Researcher: The binder covers a helical surface of a DUF4326 domain-containing protein from Campanilevirus.

Target: MCYANITVVNLKKTPAGPRGVFVGRGSPLGNPFPTRVKADRQKVITRYKNWLLRKYEEGDGSIHKELAKLVRMAKEPEGVQLRCYCKPLDCHGDVIKELVEALIQLEQEEA

Starting minibinder, 67 residues: NDLLRILRIMKSYRKMLATKEGLKKLKREAARRREEKKRFARSLEDEFIDDMIDFLIRRHEEKVANQ

Folding the sequences together gives this model.
């Protein structure tokens, strides 16, 4: 099983660096669905998950390019930090982390 | 990891679309899932899978129609 070094960090609490990738609004993996109240957070995260998986299956070029970068970086010893505004709250960054981890494992299985 | 399971399922469906026999099987699976939807509550994952099967079949048929 291949290890992945990928974490989600709050960019206001973690200095920028070469291992950081912004995943907030305006980036290719940004969450297009606003979270207005805490009670809706999990629903919004689920909508984001379905949206991201749909984009991935559609072959969206910017989605695939960004995910390929994250997969490469996550496999390196230094890893990658997904930079967002939301931590320590659950967010779309957790979905990205899970997807990258799944893609790495699926790659290994296709050998 | 729920996404890993979903990715495996989608890969299997894409592989099925490589043949006419696989397409027929996937259409039967879609029909079976539609009947289940009428009778049982659907999880969010099942709803997503239902939508993705329809998308994959539609995309495949559009691709074939444009050949």
């Amino acid at each position: 099983m291949c290890y992945a070094n990928i974490t989600v960090v709050n960019l206001k609490k973690t200095p920028a660096g070469p291992r950081g990738v912004f995943v907030g609004r305006g980036s290719p993996l940004g969450n297009p669905f606003p979270t207005r109240v805490k009670a809706d957070r999990q629903k919004v995260i689920t909508r984001y998950k379905n949206w991201l998986l749909r984009k991935y299956e559609e072959g969206d070029g910017s989605i695939h390019k960004e995910l390929a970068k994250l997969v490469r970086m996550a496999k390196e010893p230094e890893g990658v930090q997904l930079r967002c505004y939301c931590k320590p709250l659950d967010c779309h960054g957790d979905v990205i982390k899970e997807l990258v981890e799944a893609l790495i494992q699926l790659e290994q299985e296709e050998a | 990891n729920d996404l890993l399971r979903i990715l495996r399922i989608m890969k299997s469906y894409r592989k099925m679309l490589a043949t006419k026999e696989g397409l027929k099987k996937l259409k039967r699976e879609a029909a079976r899932r539609r009947e289940e939807k009428k009778r049982f509550a659907r999880s969010l994952e099942d709803e997503f899978i239902d939508d993705m099967i329809d998308f994959l079949i539609r995309r495949h048929e559009e691709k074939v129609a444009n050949q």

What does that surface offer?

Modeller: A hydrophobic patch of L53, Y56, L99, A102, L103 and L106, bordered by K49, R54 and several glutamates. The binder's first helix lays L3, L4 and L7 across it, while its third helix sits along N50 to E58. All structures and outcomes here are computer predictions, with nothing measured in a lab.

Researcher: Taking the starting binder as our template, can I order N1R+K11R without losing binding?

Modeller: Yes, predicted binding holds steady. The binder's N-terminal residue trades a hydrogen bond with target E98 for a salt bridge to E101, and R11 reaches E109 as well as E110. These bring no net gain, so the template stays.

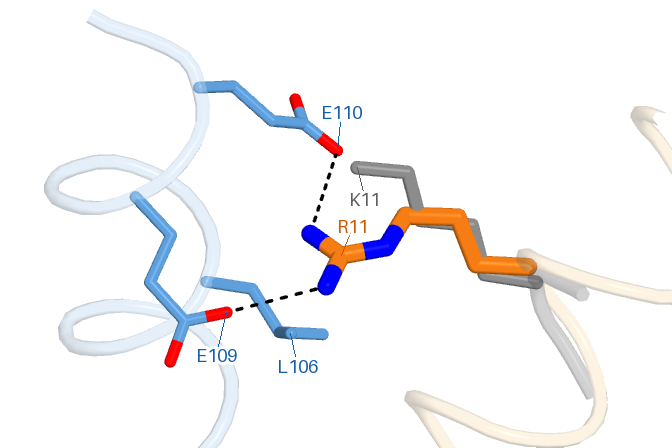
K11R beside target L106, E109 and E110, with the old side chain gray, the new one orange and target residues blue. Only one of the repeated predictions is pictured each time, with dashes for its possible hydrogen bonds; a bond that most other predictions lack is treated as absent in the text.

Researcher: Is R8N+F48K enhancing, neutral or detrimental?

Modeller: Strongly detrimental, by prediction. N8 loses the salt bridge to target E109. K48 gives up the aromatic ring's contact with target L53 and puts a positive charge near K49. Either mutation could be responsible.

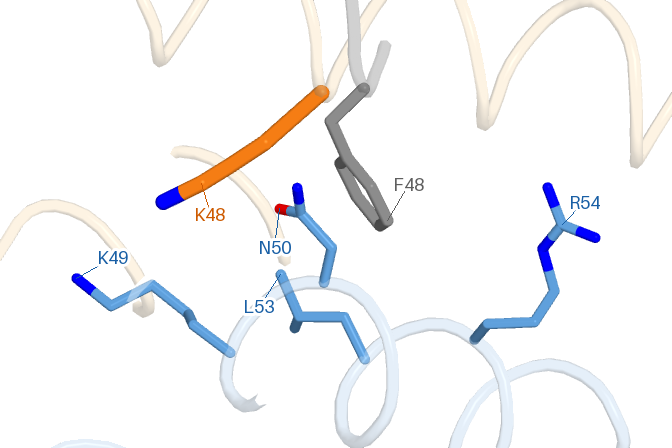
F48K with target K49, N50, L53 and R54.

Researcher: Any binding penalty from N1G+L3K+L4I?

Modeller: Yes, a large predicted penalty. G1 lets go of target E98, while I4 keeps the leucine's partners. K3 pairs with E98 but leaves L53 and L99 and approaches K49, so repulsion and lost hydrophobic contact may contribute.

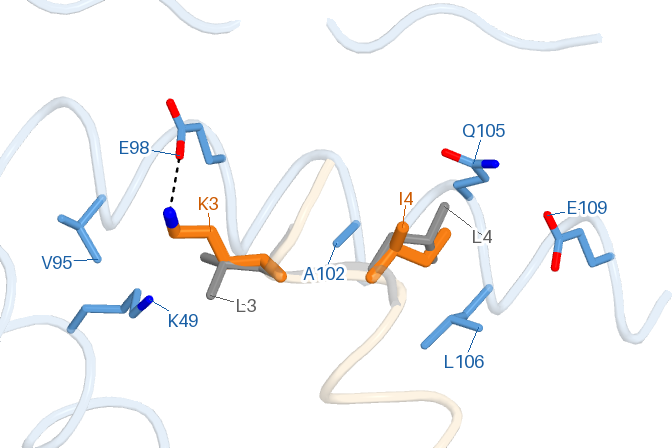
L3K+L4I with target K49, E98, A102 and L106.

Researcher: Is L3D favourable?

Modeller: Yes, it is predicted to be favourable. The aspartate gives up L53 but forms a salt bridge with target K49 and a hydrogen bond to the L99 backbone, apparently outweighing its closeness to E98. Elsewhere, binder D51 pairs with target R54. This candidate becomes the template.

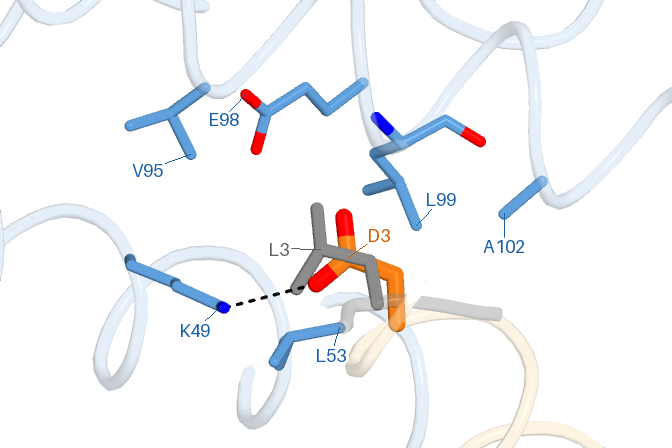
L3D with target K49, L53, E98 and L99.

Researcher: Can I order R8K without weakening binding?

Modeller: Yes, binding is expected to hold steady. Lysine preserves the salt bridge to target E109 and leans against L106, suggesting that either positive side chain serves. The template keeps R8.

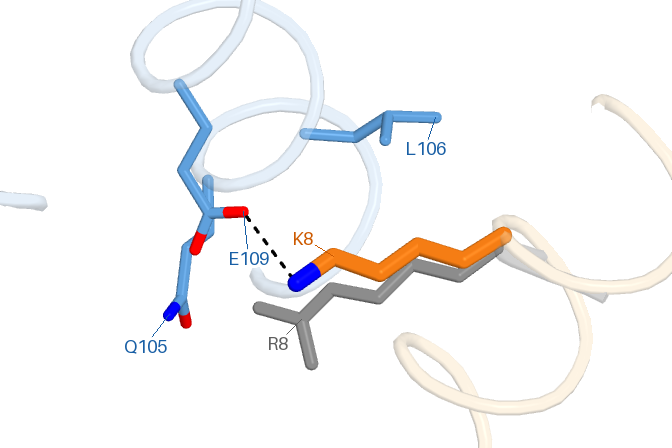
R8K with target Q105, L106 and E109.

Researcher: How would you classify M52I?

Modeller: Detrimental, in the prediction. The branched isoleucine touches target R54 and E57, just as methionine does. Binder R59 loses a hydrogen bond to the E58 backbone, but other contacts appear, so the cause is unclear.

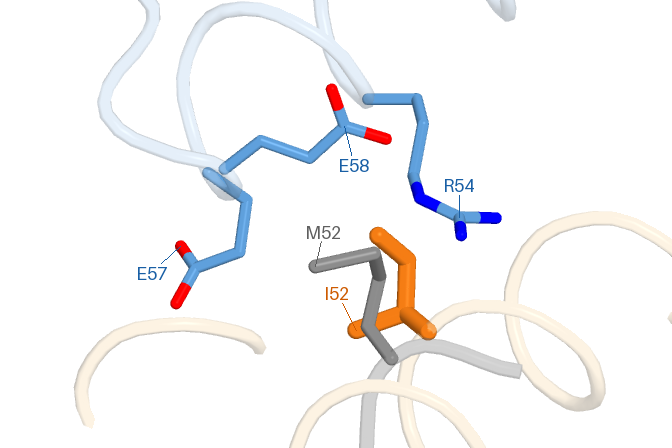
M52I with target R54, E57 and E58.

Researcher: Does L4F+L7K+K11Y carry a penalty?

Modeller: Yes, a severe predicted one, and the binder cannot be placed reliably. In the template, L7 nestles among target Y56, L99, A102 and L103, where a charge would plausibly be costly. L4 also changes, and tyrosine cannot replace K11's salt bridge to E110, so no single cause is established.

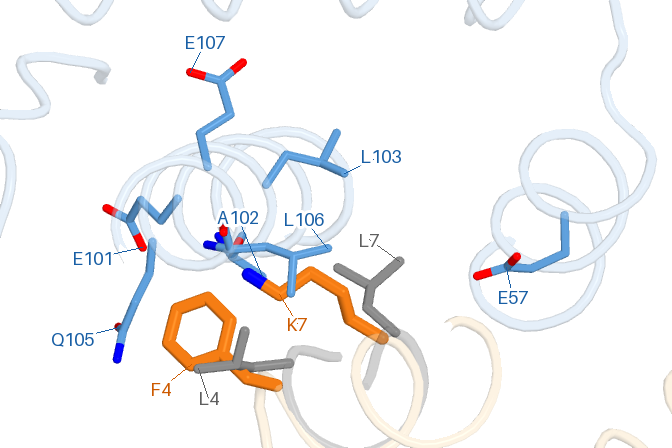
L7K+L4F, laid onto the template's pose, with target A102, L103, Q105 and L106.

Researcher: Would D3E+L4E+R8Y be a favourable change?

Modeller: No, the prediction is very unfavourable, and the binder adopts a different pose. E3 now meets target A68 and R72, E4 has no stable partner, and Y8 only grazes E110. Losing both a leucine from the hydrophobic patch and the E109 salt bridge may dislodge the helix.

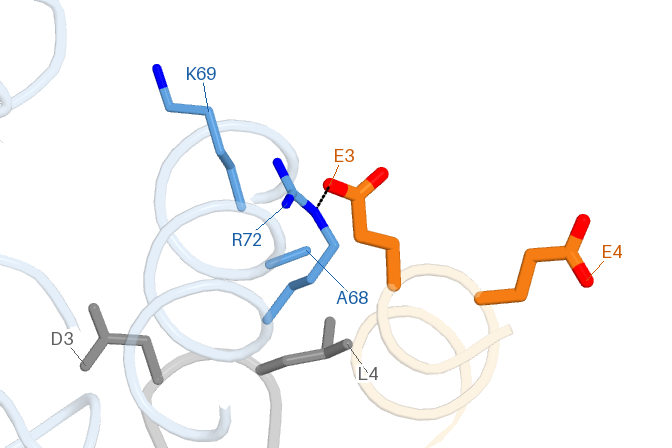
D3E+L4E, with the old binder laid onto the new pose, near target A68, K69 and R72.

Researcher: Can I order D3M and keep binding?

Modeller: Yes, modelled binding is about the same. Methionine gives up the K49 salt bridge but spreads across target K49, L53, E98, L99 and A102. Hydrophobic contact seems to compensate for the lost charge pairing. The template retains D3.

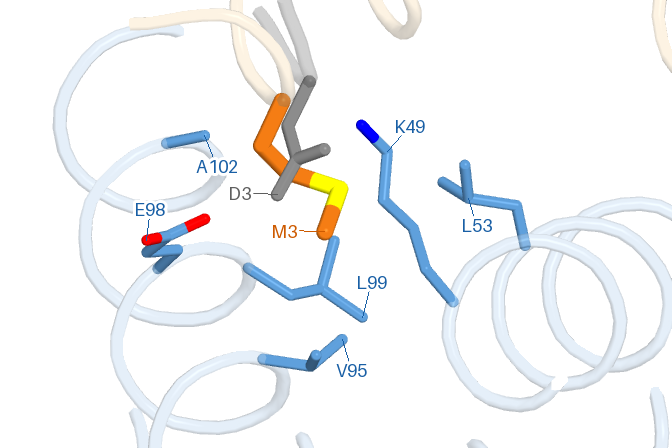
D3M with target K49, L53, L99 and A102.

Researcher: Which class does D3H+L44I+R59M fall into?

Modeller: Detrimental, as computed. H3 lies against target L53 and L99 without the aspartate's salt bridge, I44 picks up T46, and M59 loses the hydrogen bond to the E58 backbone. Those polar losses may matter, though neither is isolated here.

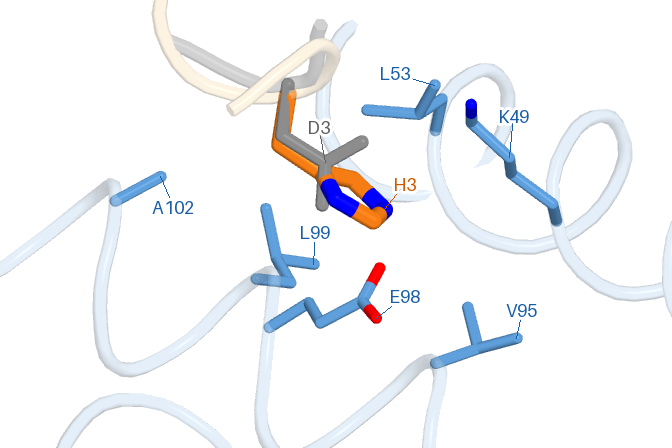
D3H with target K49, L53, E98 and L99.

Researcher: Any cost to binding from N1F+R8A?

Modeller: Yes, a cost is predicted. F1 settles against target K49 and L53, but binder D3 and L4 slip away from L99 and A102, respectively. A8 also cannot reach E109. The new aromatic contact apparently fails to repay these losses.

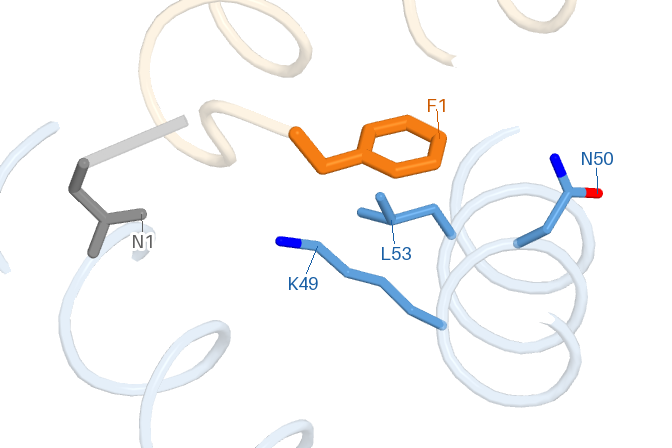
N1F, with the old binder laid onto the new pose, near target K49, N50 and L53.

Researcher: Is L4F+L7I+R59A good for binding?

Modeller: No, it is predicted to be far worse. F4 moves into the area D3 occupies in the template, and I7 touches target L53 and L106 instead of its usual pocket. A59 loses its hold on E58. The first helix appears to shift, suggesting that shape matters alongside hydrophobicity.

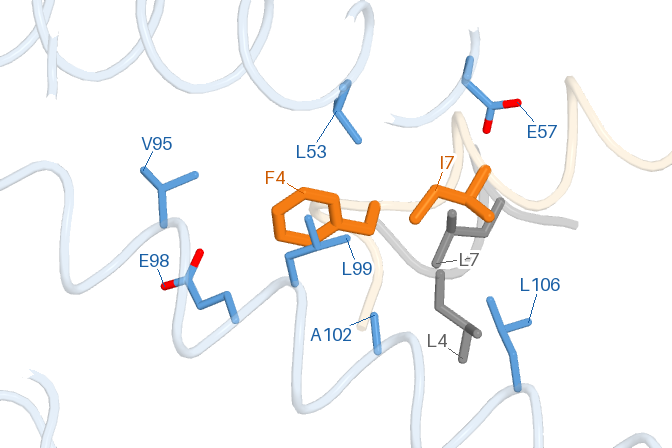
L7I+L4F with target L53, L99, A102 and L106.

Researcher: Could I order F48I+D51R+F55A without risking binding?

Modeller: No, predicted binding drops sharply, with no dependable pose. The template's F48 rests on target L53 and R54, D51 pairs with R54, and F55 touches E58. Shrinking both aromatics while reversing that charge may undermine the third helix's grip.

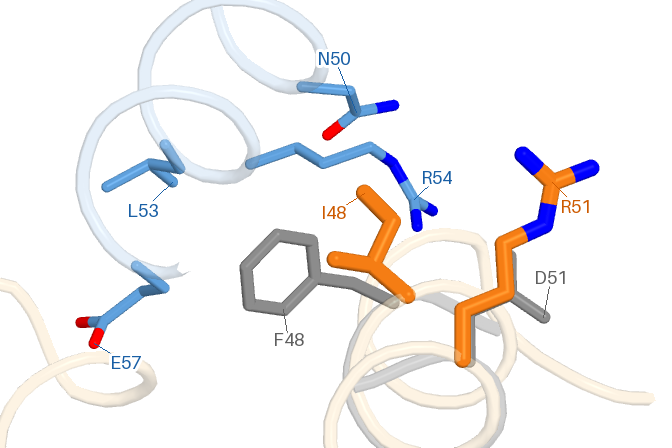
F48I+D51R, laid onto the template's pose, with target N50, L53, R54 and E57.

Researcher: Enhancing, neutral or detrimental for K11Q+D51E+F55Y?

Modeller: Detrimental, the prediction says. E51 and Y55 keep their predecessors' partners, but Q11 reduces the salt bridge with target E110 to a hydrogen bond. That could contribute, as could binder R59 losing its bond to E58.

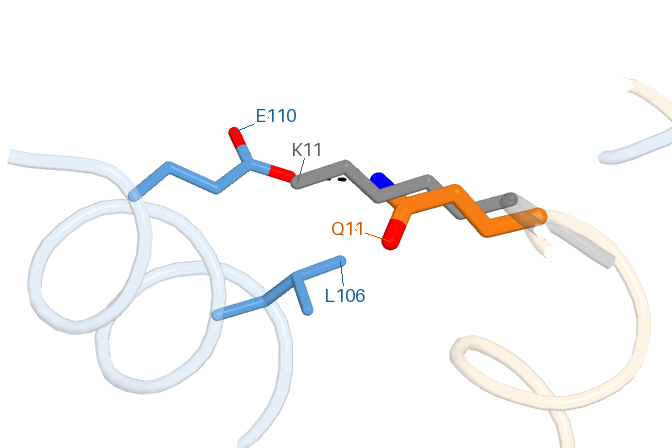
K11Q with target L106 and E110.

Researcher: Is there a penalty for D2E+F55E+L56M?

Modeller: None; the prediction is a gain. The longer E2 forms a salt bridge with target K49, which D2 only brushes. M56 gains contact with E57, while E55 loses the ring's contact with E58. The credit cannot be divided, and all three mutations enter the template.

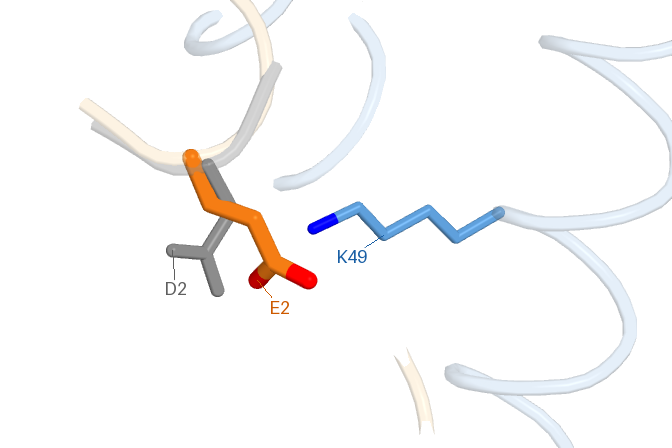
D2E with target K49.

Researcher: Is D3M+M52I favourable?

Modeller: Yes, predicted binding improves, and this becomes the template. M3 swaps its polar bonds for broad contact around target L53, L99 and A102, while I52 touches R54 rather than E57. On the earlier template, these mutations were individually neutral and detrimental, respectively, so context seems to matter. Perhaps E2's pairing with K49 frees position 3 for hydrophobic contact.

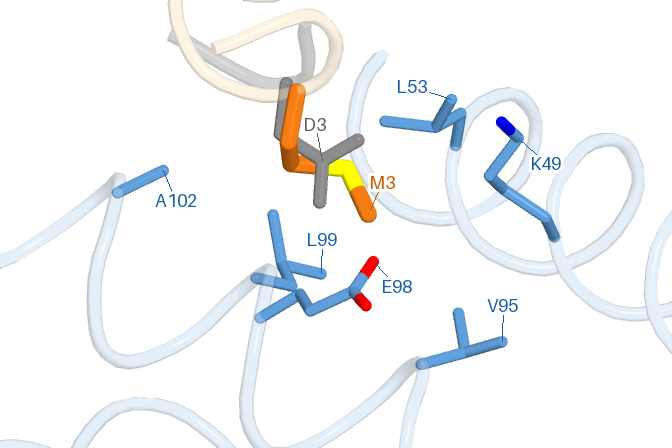
D3M with target K49, L53, E98, L99 and A102.

Researcher: Which design is best overall?

Modeller: That last candidate, carrying D2E+L3M+M52I+F55E+L56M relative to the start. Its predicted binding is far better than the starting binder's, with a confidently modelled interface.

Final sequence: NEMLRILRIMKSYRKMLATKEGLKKLKREAARRREEKKRFARSLEDEFIDDIIDEMIRRHEEKVANQ

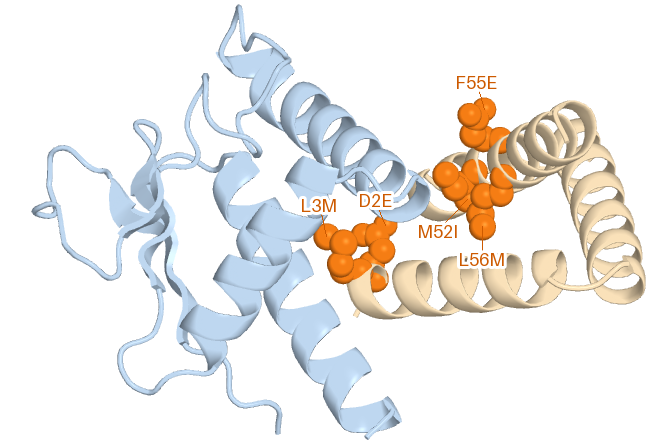
The final complex, with the target pale blue, the binder pale orange and side chains that differ from the start as orange spheres.

Researcher: What does this target want from a binder?

Modeller: The predictions favour a hydrophobic centre with complementary charges around it. On the first helix, that means leucines at 4 and 7 against the patch around target A102, and methionine at 3 with glutamate at 2 pairing with K49. Aspartate at 3 offers another route to K49. Positive side chains at 8, 11 and 14 meet target E109, E110 and E57, respectively.

On the third helix, they favour keeping F48 against target L53, with M56 and R59 near E57. Isoleucine at 52 depends on its surroundings, and position 55 need not be aromatic.

They argue against charging or reshaping the side chains at 4 and 7, replacing F48, placing positive charges beside target K49 or R54, and removing the positive charges at 8, 11 or 59. Those warnings come from combined mutations, so each is less certain on its own.